Side-chain requirements of a nanobody against a DUF3244 protein

The site on this DUF3244 domain-containing protein from Ornithobacterium rhinotracheale posed a mixed chemical problem. It combined a strand edge, which offered backbone hydrogen bonds, with loops bearing aromatic, aliphatic and proline side chains. A binder had to satisfy the polar backbone while covering the nonpolar surface around it. No assay was run; all structures and effects on binding were predicted by a model.

Target sequence: MKKNKFPHILGALFFAILLISCKNTVNSQDINMPLVINPEYRIYDTHGERGYEVSFTLKQKSPRPVAIVLNKIKQNLSDNDYQGKSYHFNVITHTKIKDYKIEVYNSTPNGLIYKDKDTYYLQPIFFNLKN

Starting nanobody (VHH) sequence: QVQLVESGGGSVQAGGSLRLSCAASGSLSSFYMLGWFRQAPGKEREGVAALYPKSGDTYYANSVKGRFTVSLDNAKNTVYLQMNSLKPEDTALYYCAAFRVTPVPSSDRDNFGYWGQGTQVTVSA

The predicted pose of the binder on its target:
């Protein structure tokens, strides 16, 4: 199979990926991301909604993660998802809510996403499935 | 950079044991998280065990806790999965993987982390 129509586009994307990887790999190893304590989840299935009930505690309040990736589902976090250092929230995998958008990240491992300036970094986390 | 090669898979009867090895071409202690994953035919890949090299902390899927042990030999750049009390449900292609803290890729088609080719484990009743 030939890649006929995007040599310039492919080259630009490849170049951008290389620049991001080189620059941010050096910076990401120095980011002070808090230790994650007791990262776990359970599956829930209520009428009209299914997903993961997630909990964990951060050793420090800052910096805060801006999103989670769990079993290919990416979901943004908000101030409603934590109290102090303790996080407790649902990651929705199926819902009857017509306007709700479920984002899927097929190639990204489980973890927490942090923003540092203009770049988003993934902290890999093994979330323990309970029940 | 780093290449990962799994070995130690095979066929065993229920109740038996196997030890998987994942040899690396470079230092594993510099990674943020090392993991073992498995995928049975027609199923999604799932996490089995993880080890964080800096702290030494380990984590296990509930289905394998108490039966599987992950460990790291820094001198040999090898991560192990000791699998005891094997069940037919443990039958799968087992992968090791190593992850750094890195920028989130701009495309979800990008591979994340370093992965081995997998080693087959088959557990007969």
């Amino acid at each position: 199979m030939k890649k006929n129509k995007f040599p310039h586009i492919l080259g630009a994307l490849f170049f951008a990926i290389l620049l991001i990887s080189c620059k941010n790999t050096v910076n990401s190893q120095d980011i002070n991301m808090p230790l994650v304590i007791n990262p776990e989840y359970r599956i829930y299935d209520t009428h009209g909604e299914r997903g993961y009930e997630v909990s964990f505690t951060l050793k420090q309040k800052s910096p805060r993660p801006v999103a989670i990736v769990l079993n290919k589902i990416k979901q943004n976090l908000s101030d409603n998802d934590y109290q102090g250092k303790s996080y407790h929230f649902n990651v929705i995998t199926h819902t009857k809510i017509k306007d709700y958008k479920i984002e899927v990240y097929n190639s990204t491992p489980n973890g927490l996403i942090y923003k540092d300036k203009d770049t988003y970094y993934l902290q890999p986390i093994f979330f323990n499935l309970k029940n | 950079q780093v290449q990962l090669v799994e070995s130690g898979g095979g066929s065993v009867q229920a109740g038996g044991s196997l030890r998987l090895s994942c040899a690396a071409s470079g230092s594993l202690s510099s990674f943020y998280m090392l993991g073992w994953f498995r995928q049975a035919p027609g199923k999604e890949r799932e996490g089995v065990a993880a080890l964080y090299p800096k702290s030494g902390d380990t984590y296990y899927a509930n289905s394998v806790k108490g039966r599987f042990t992950v460990s790291l030999d820094n001198a040999k750049n090898t991560v192990y999965l000791q699998m005891n009390s094997l069940k037919p449900e443990d039958t799968a292609l087992y992968y090791c993987a190593a992850f750094r803290v890195t920028p989130v890729p701009s495309s979800d088609r990008d591979n994340f982390g370093y992965w081995g080719q997998g080693t087959q484990v088959t557990v007969s009743a």

Residues were numbered sequentially along each chain, not by an antibody scheme. In the starting complex, the nanobody's CDR3 paired with the target strand at Y120 and L122, CDR1 met target Q123 to I125, and CDR2 gathered around target F126. All mutations were in the nanobody, and each design was compared with the parent sequence, the best one obtained up to that point.

The binder with Y32K+P103D was predicted to bind much less avidly than the parent sequence. In CDR1, Y32 had hydrogen-bonded to target Q123 and rested against P124, while P103 in CDR3 had contacted target T119 and Y121. Both mutations put charges against uncharged surface, a plausible cost, but no reliable complex was obtained in which to examine them.

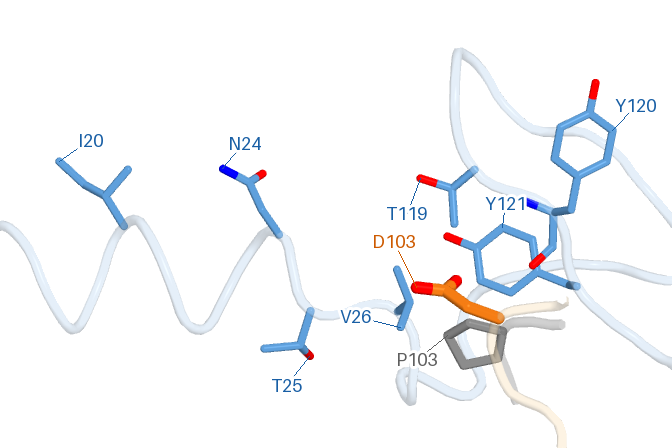
P103D near target T119, Y120 and Y121, with the old side chain in gray, the new one in orange and target residues in blue. These views use one predicted model apiece and draw its polar contacts as dashes; the description keeps to bonds found in a majority of the models.

With Y52F+Y59L+V101I+V104K, the binder ranked far below the parent sequence in predicted binding. The CDR2 tyrosines had both engaged target F126, and V101 in CDR3 had touched target S28 and M33. V104 had sat among target I113, Y120, Y121 and L122, probably a poor setting for a lysine charge. The binding mode was again uncertain, and no mutation could be singled out.

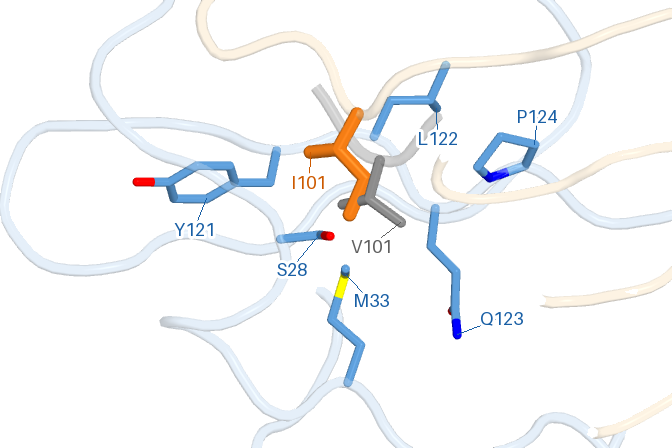
V101I with target S28, M33 and Y121 to P124.

The D57I+V101I+P103K+R109N variant was predicted to perform better than the parent sequence, which it replaced. In CDR2, D57 had made no lasting contact, whereas I57 reached target L35. I101 lay against target V26, M33 and Y121, though the backbone hydrogen bond to S28 was gone. K103 kept the proline's neighbors, N109 gave up a marginal CDR3 contact, and Y59 gained a hydrogen bond to the backbone of target V36. Added nonpolar contact was a likely benefit, but the mutations were not separated.

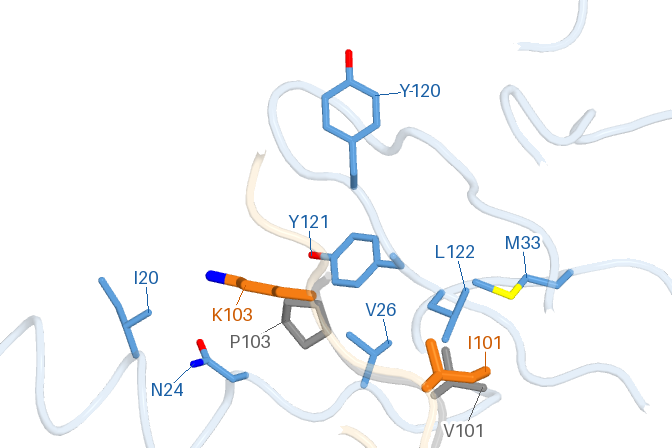
V101I and P103K with target V26, M33 and Y120 to L122.

Introduced into CDR3, N111V+F112Y was a predicted improvement for binding and was carried forward. Position 111 stayed off the target, and Y112 met target T108, P109 and L122 just as the phenylalanine had. An aromatic ring suits the flat face of a proline, but both residues offered one, so the contacts did not explain the gain.

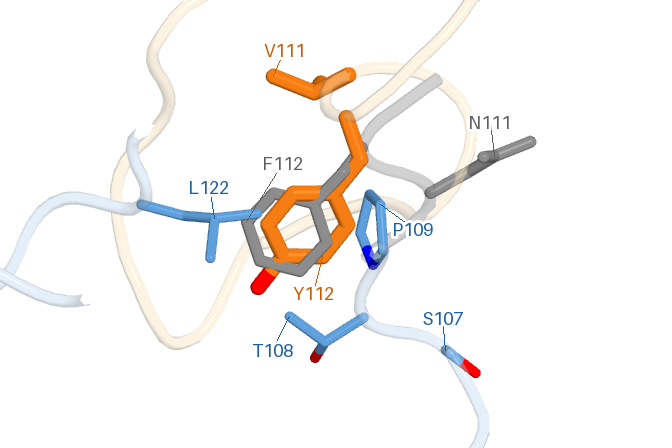
F112Y and N111V with target S107, T108, P109 and L122.

The binder with I57D+I101V+K103P+Y112L was expected to bind far less avidly than the parent sequence. The reversions left D57 only grazing target L35, while V101 and P103 kept most of their predecessors' contacts. L112 retained target P109 but lost T108 and L122, and the nanobody shifted on the target. Reduced nonpolar coverage in both CDR2 and CDR3 may have been responsible.

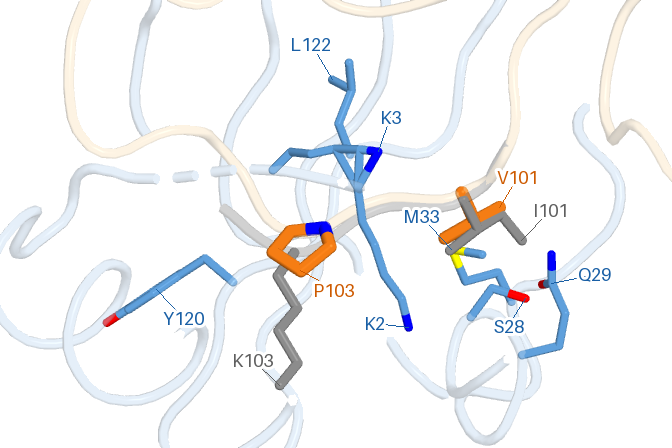
I101V and K103P with target S28, M33, Y120 and L122, the old binder superposed on the new pose.

With Y52G+S55Q+Y59G+I101T, the binder fell well below the parent sequence in the predictions. The glycines removed the CDR2 rings beside target F126, along with their hydrogen bonds to the backbone of target F126 and N38. Q55 only brushed the target, and T101 formed a backbone hydrogen bond with target S28 but left Y121. The binder moved, and framework N62 lost its bond to target L129. The glycines may also have made CDR2 too flexible.

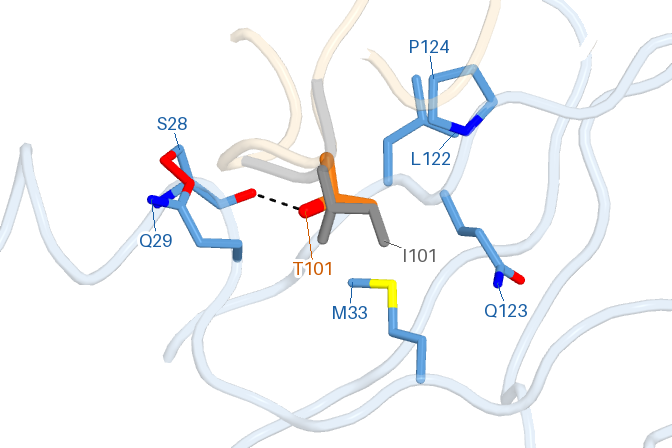
I101T with target S28, Q29, M33 and L122 to P124, the old binder superposed on the new pose.

In the model, the Y32G+Y59L+V104I+Y112N variant performed much worse than the parent sequence. G32 lost the hydrogen bond to target Q123, and N112 withdrew from the target P109 patch. L59 still met target P39 and F126 but could not hydrogen-bond through its side chain, and the N62 bond also disappeared. I104 kept its strand pairing and added target I113, so the missing rings at 32 and 112 seemed the likelier causes.

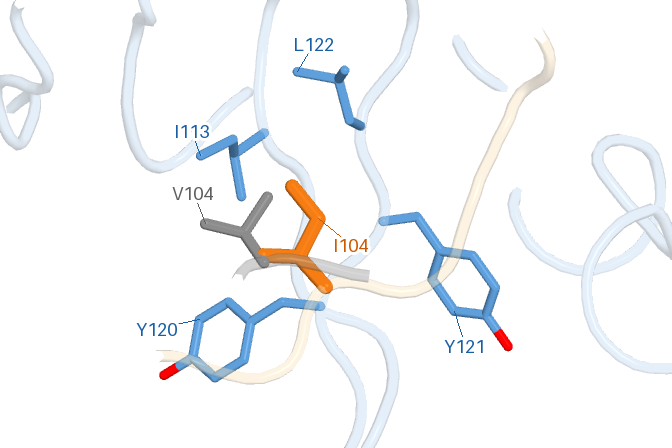
V104I with target I113 and Y120 to L122, the old binder superposed on the new pose.

In CDR2, A50I+I57V was a large predicted setback for binding. I50 still touched target F126, but the shorter V57 no longer reached target L35. Binder M33 also lost target I125, and Y52 lost its hydrogen bond to the target F126 backbone. A bulky, branched residue at 50 may have crowded this region, although its effect could not be separated from the shortening at 57.

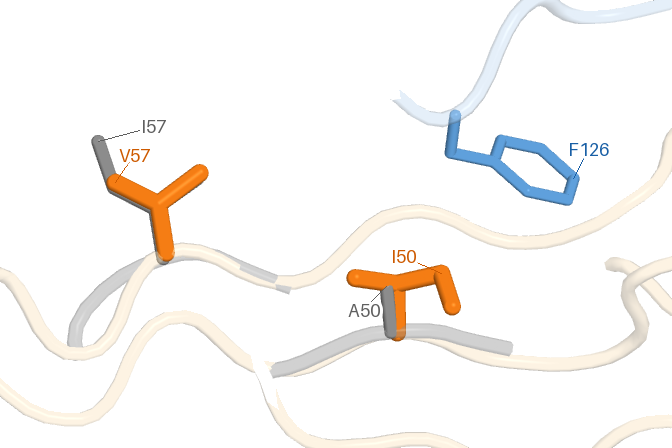
A50I and I57V with target F126, the old binder superposed on the new pose.

The binder with I101N+K103E+V104L+Y112H was predicted to bind much less avidly than the parent sequence. N101 kept target M33 but lost Y121, and L104 exchanged target Y121 for I113 while preserving its backbone pairing. E103 reversed the charge without changing neighbors. H112 barely reached target S107 and P109. More polar side chains at 101 and 112 probably covered the nonpolar surface less well.

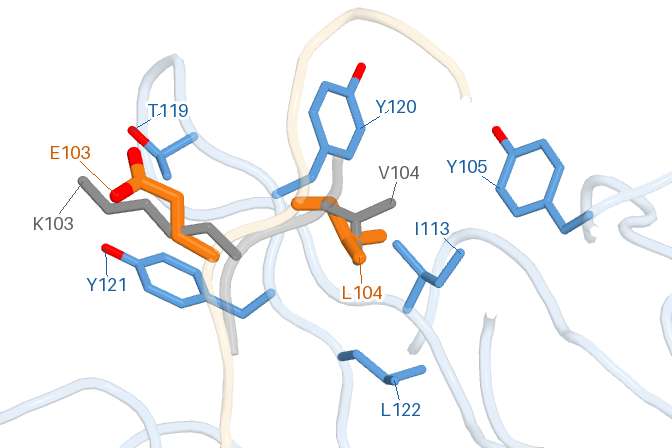
V104L and K103E with target Y105, I113 and T119 to L122.

With F99M+Y112W, the binder ranked below the parent sequence in predicted binding, by a moderate margin. In CDR3, M99 still contacted target P109 and P124, and W112 still contacted target T108, P109 and L122. The unchanged partners left the decline unexplained, though a larger ring at 112 evidently did not guarantee a gain.

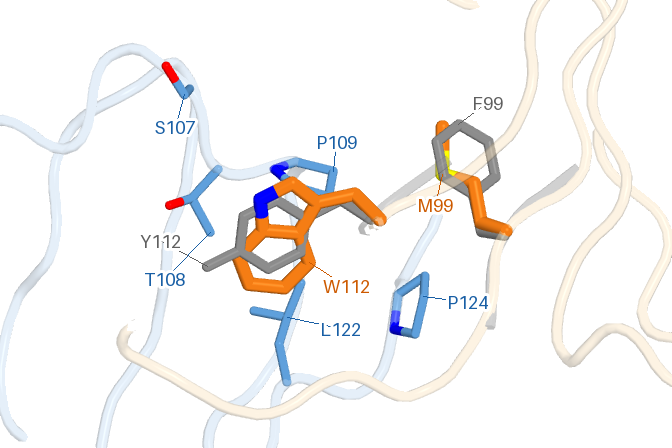
Y112W and F99M with target T108, P109, L122 and P124, the old binder superposed on the new pose.

The I57M+Y59S+F99I+R100G variant was predicted to perform on par with the parent sequence, which was retained. M57 preserved the contact with target L35. S59 kept target F126 but lost P39 and the hydrogen bond to N38, I99 kept only target P124, and position 100 remained marginal. The nanobody settled into a shifted position. Rings at 59 and 99 thus appeared dispensable, at least in this combination.

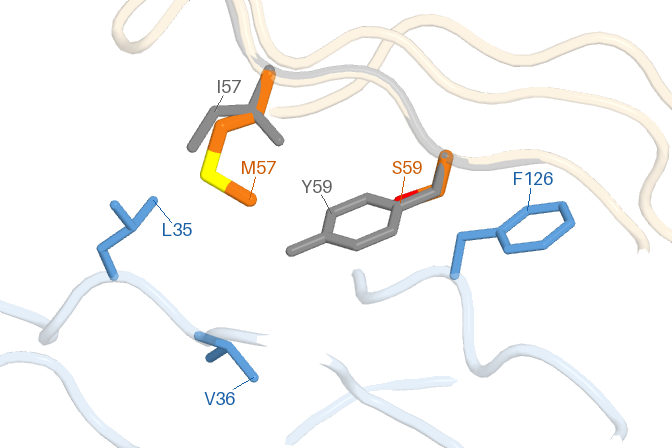
Y59S and I57M with target L35, V36 and F126, the old binder superposed on the new pose.

Introducing Y32I+Y52W+N109G+Y112Q was a major setback for predicted binding. It removed the tyrosines that had engaged target Q123, F126 and P109, one in each CDR, whereas N109 had been peripheral. No dependable complex emerged, so disruption of those patches could only be inferred.

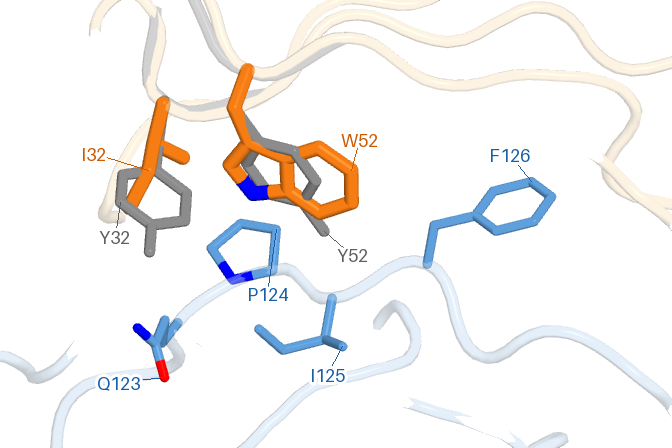
Y32I and Y52W with target Q123 to F126, the variant superposed on the parent's pose.

The binder with M33E+K103P+V104I+N109R was expected to bind far less avidly than the parent sequence. Binder M33 in CDR1 had spanned target P124, I125 and F126, but E33 kept only P124. P103 and I104 maintained the strand contacts, and R109 stayed clear of the target. A carboxylate beside this hydrophobic stretch was the most evident liability, although the reversions may have contributed.

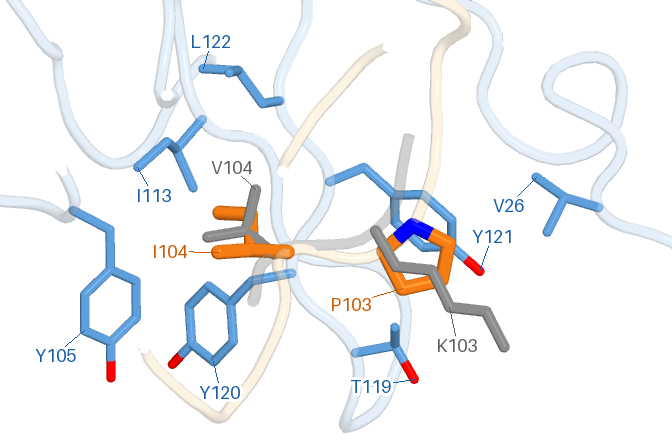
V104I and K103P with target Y105, I113 and T119 to L122.

With S55V+S106L+D110G+G113S, the binder ranked above the parent sequence in predicted binding and became the new parent. V55 in CDR2 and S113 in CDR3 made only glancing contacts, with target L35 and P109 respectively, and positions 106 and 110 made no persistent ones. N62 lost its bond to target L129, and V104 lost side-chain contact with target Y120 and Y121. The contacts did not account for the gain, which may have reflected loop conformation.

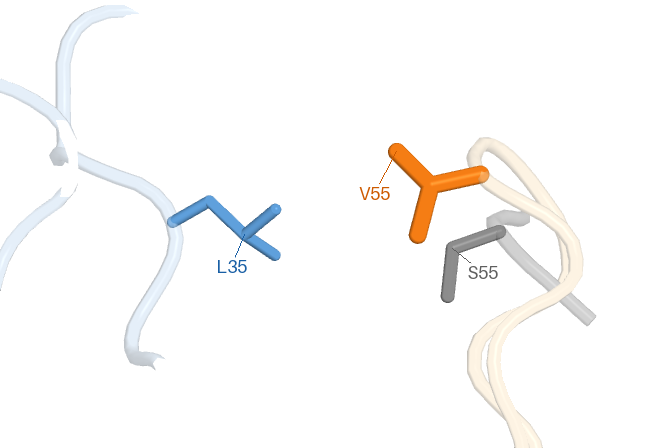
S55V with target L35.

The K54R+V55S+I101V+Y112K variant was computed to perform far worse than the parent sequence. K112 left the target S107 to P109 patch altogether, V101 lost target Y121, and S55 lost its light touch on target L35. New contacts from R54 to target Q29, from V104 to target Y121 and from D108 to target Y105 and N106 did not compensate. The result again suggested that position 112 needed a sizeable ring.

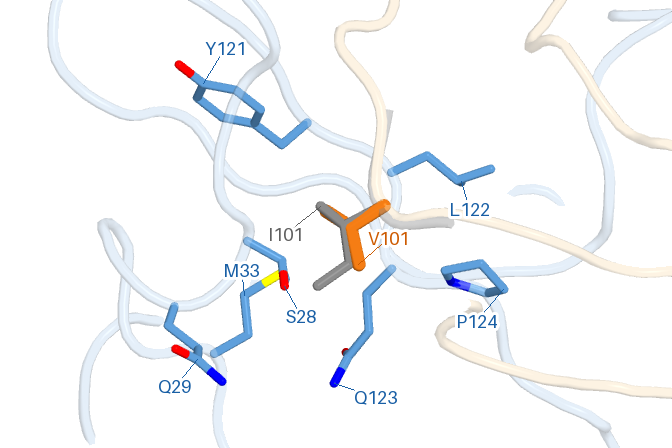
I101V with target S28, Q29, M33 and Y121 to P124.

In CDR2, Y52E+Y59F was a neutral change for predicted binding and was not adopted. The hydrogen bonds to the backbone of target F126 and V36 both vanished, as did the contact between binder M33 and target F126. F59 still lay against target P39 and F126, while E52 only skimmed target L35. These hydrogen bonds therefore seemed to contribute little, and their loss was unlikely to explain the earlier declines by itself.

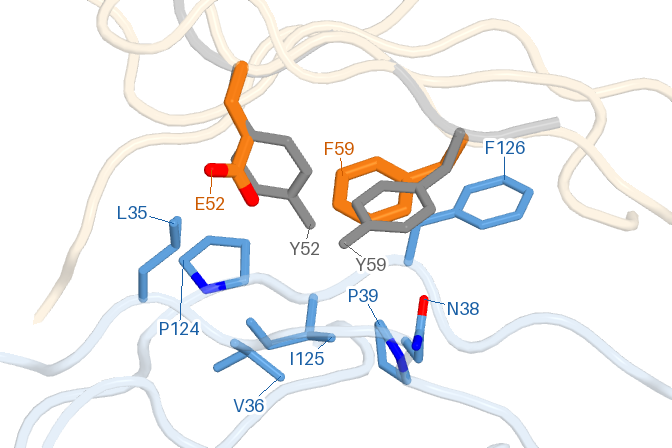
Y59F and Y52E with target L35, V36, P39 and F126.

The binder with S30R+Y32E+Y59L+S113I was predicted to bind much less avidly than the parent sequence. R30 in CDR1 remained off the target, and E32 reproduced the tyrosine's contacts with target Q123 and P124. L59 kept target P39 and F126 without the bond to V36, I113 met target P109, and V104 regained target Y120. Little contact was lost, so the drop lacked a clear structural explanation, though glutamate may have covered the proline less well than a ring.

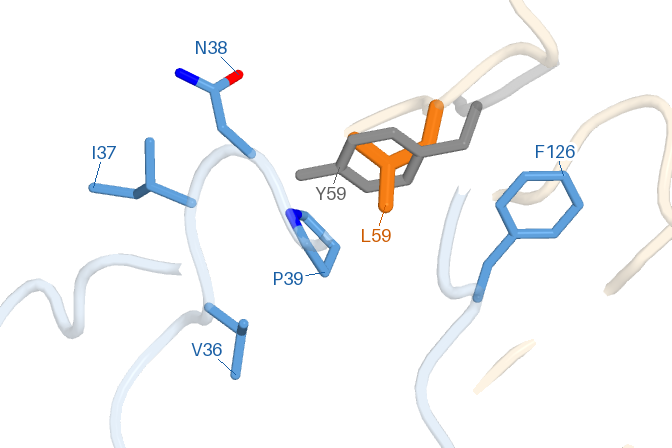
Y59L with target V36 to P39 and F126.

The best design overall carried S55V+D57I+V101I+P103K+S106L+R109N+D110G+N111V+F112Y+G113S. It was predicted to bind far better than the starting nanobody, and its interface was modelled with confidence.

Final sequence: QVQLVESGGGSVQAGGSLRLSCAASGSLSSFYMLGWFRQAPGKEREGVAALYPKVGITYYANSVKGRFTVSLDNAKNTVYLQMNSLKPEDTALYYCAAFRITKVPLSDNGVYSYWGQGTQVTVSA

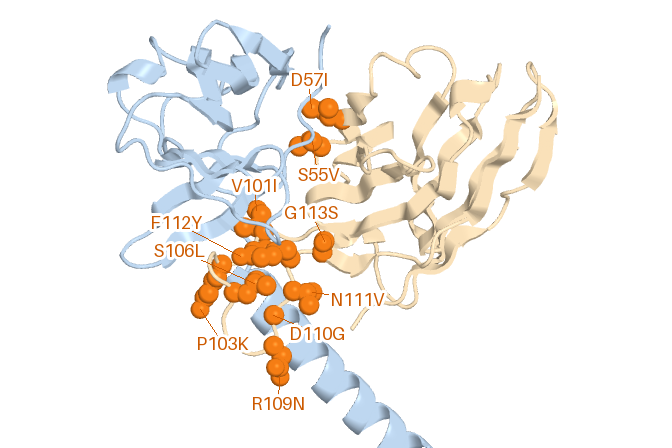
The final complex, with the target in pale blue, the binder in pale orange and side chains that differ from the start as orange spheres.

Because mutations always came in groups, preferences at single positions remained inferences. The predictions favored a CDR3 that paired T102 and V104 with the backbone of target L122 and Y120, with I101 against target M33 and Y121, K103 beside target T119 and Y121, and Y112 over target P109. They also favored Y32 at target Q123 and P124, binder M33 along target P124 to F126, a small residue at 50 beside target F126, and isoleucine or methionine at 57 to reach target L35. Positions 52, 59 and 99 tolerated some substitutions. The changes to avoid were charge at 33, bulk at 50, and replacement of Y32, V104 or Y112, each of which appeared only in designs with weaker predicted binding.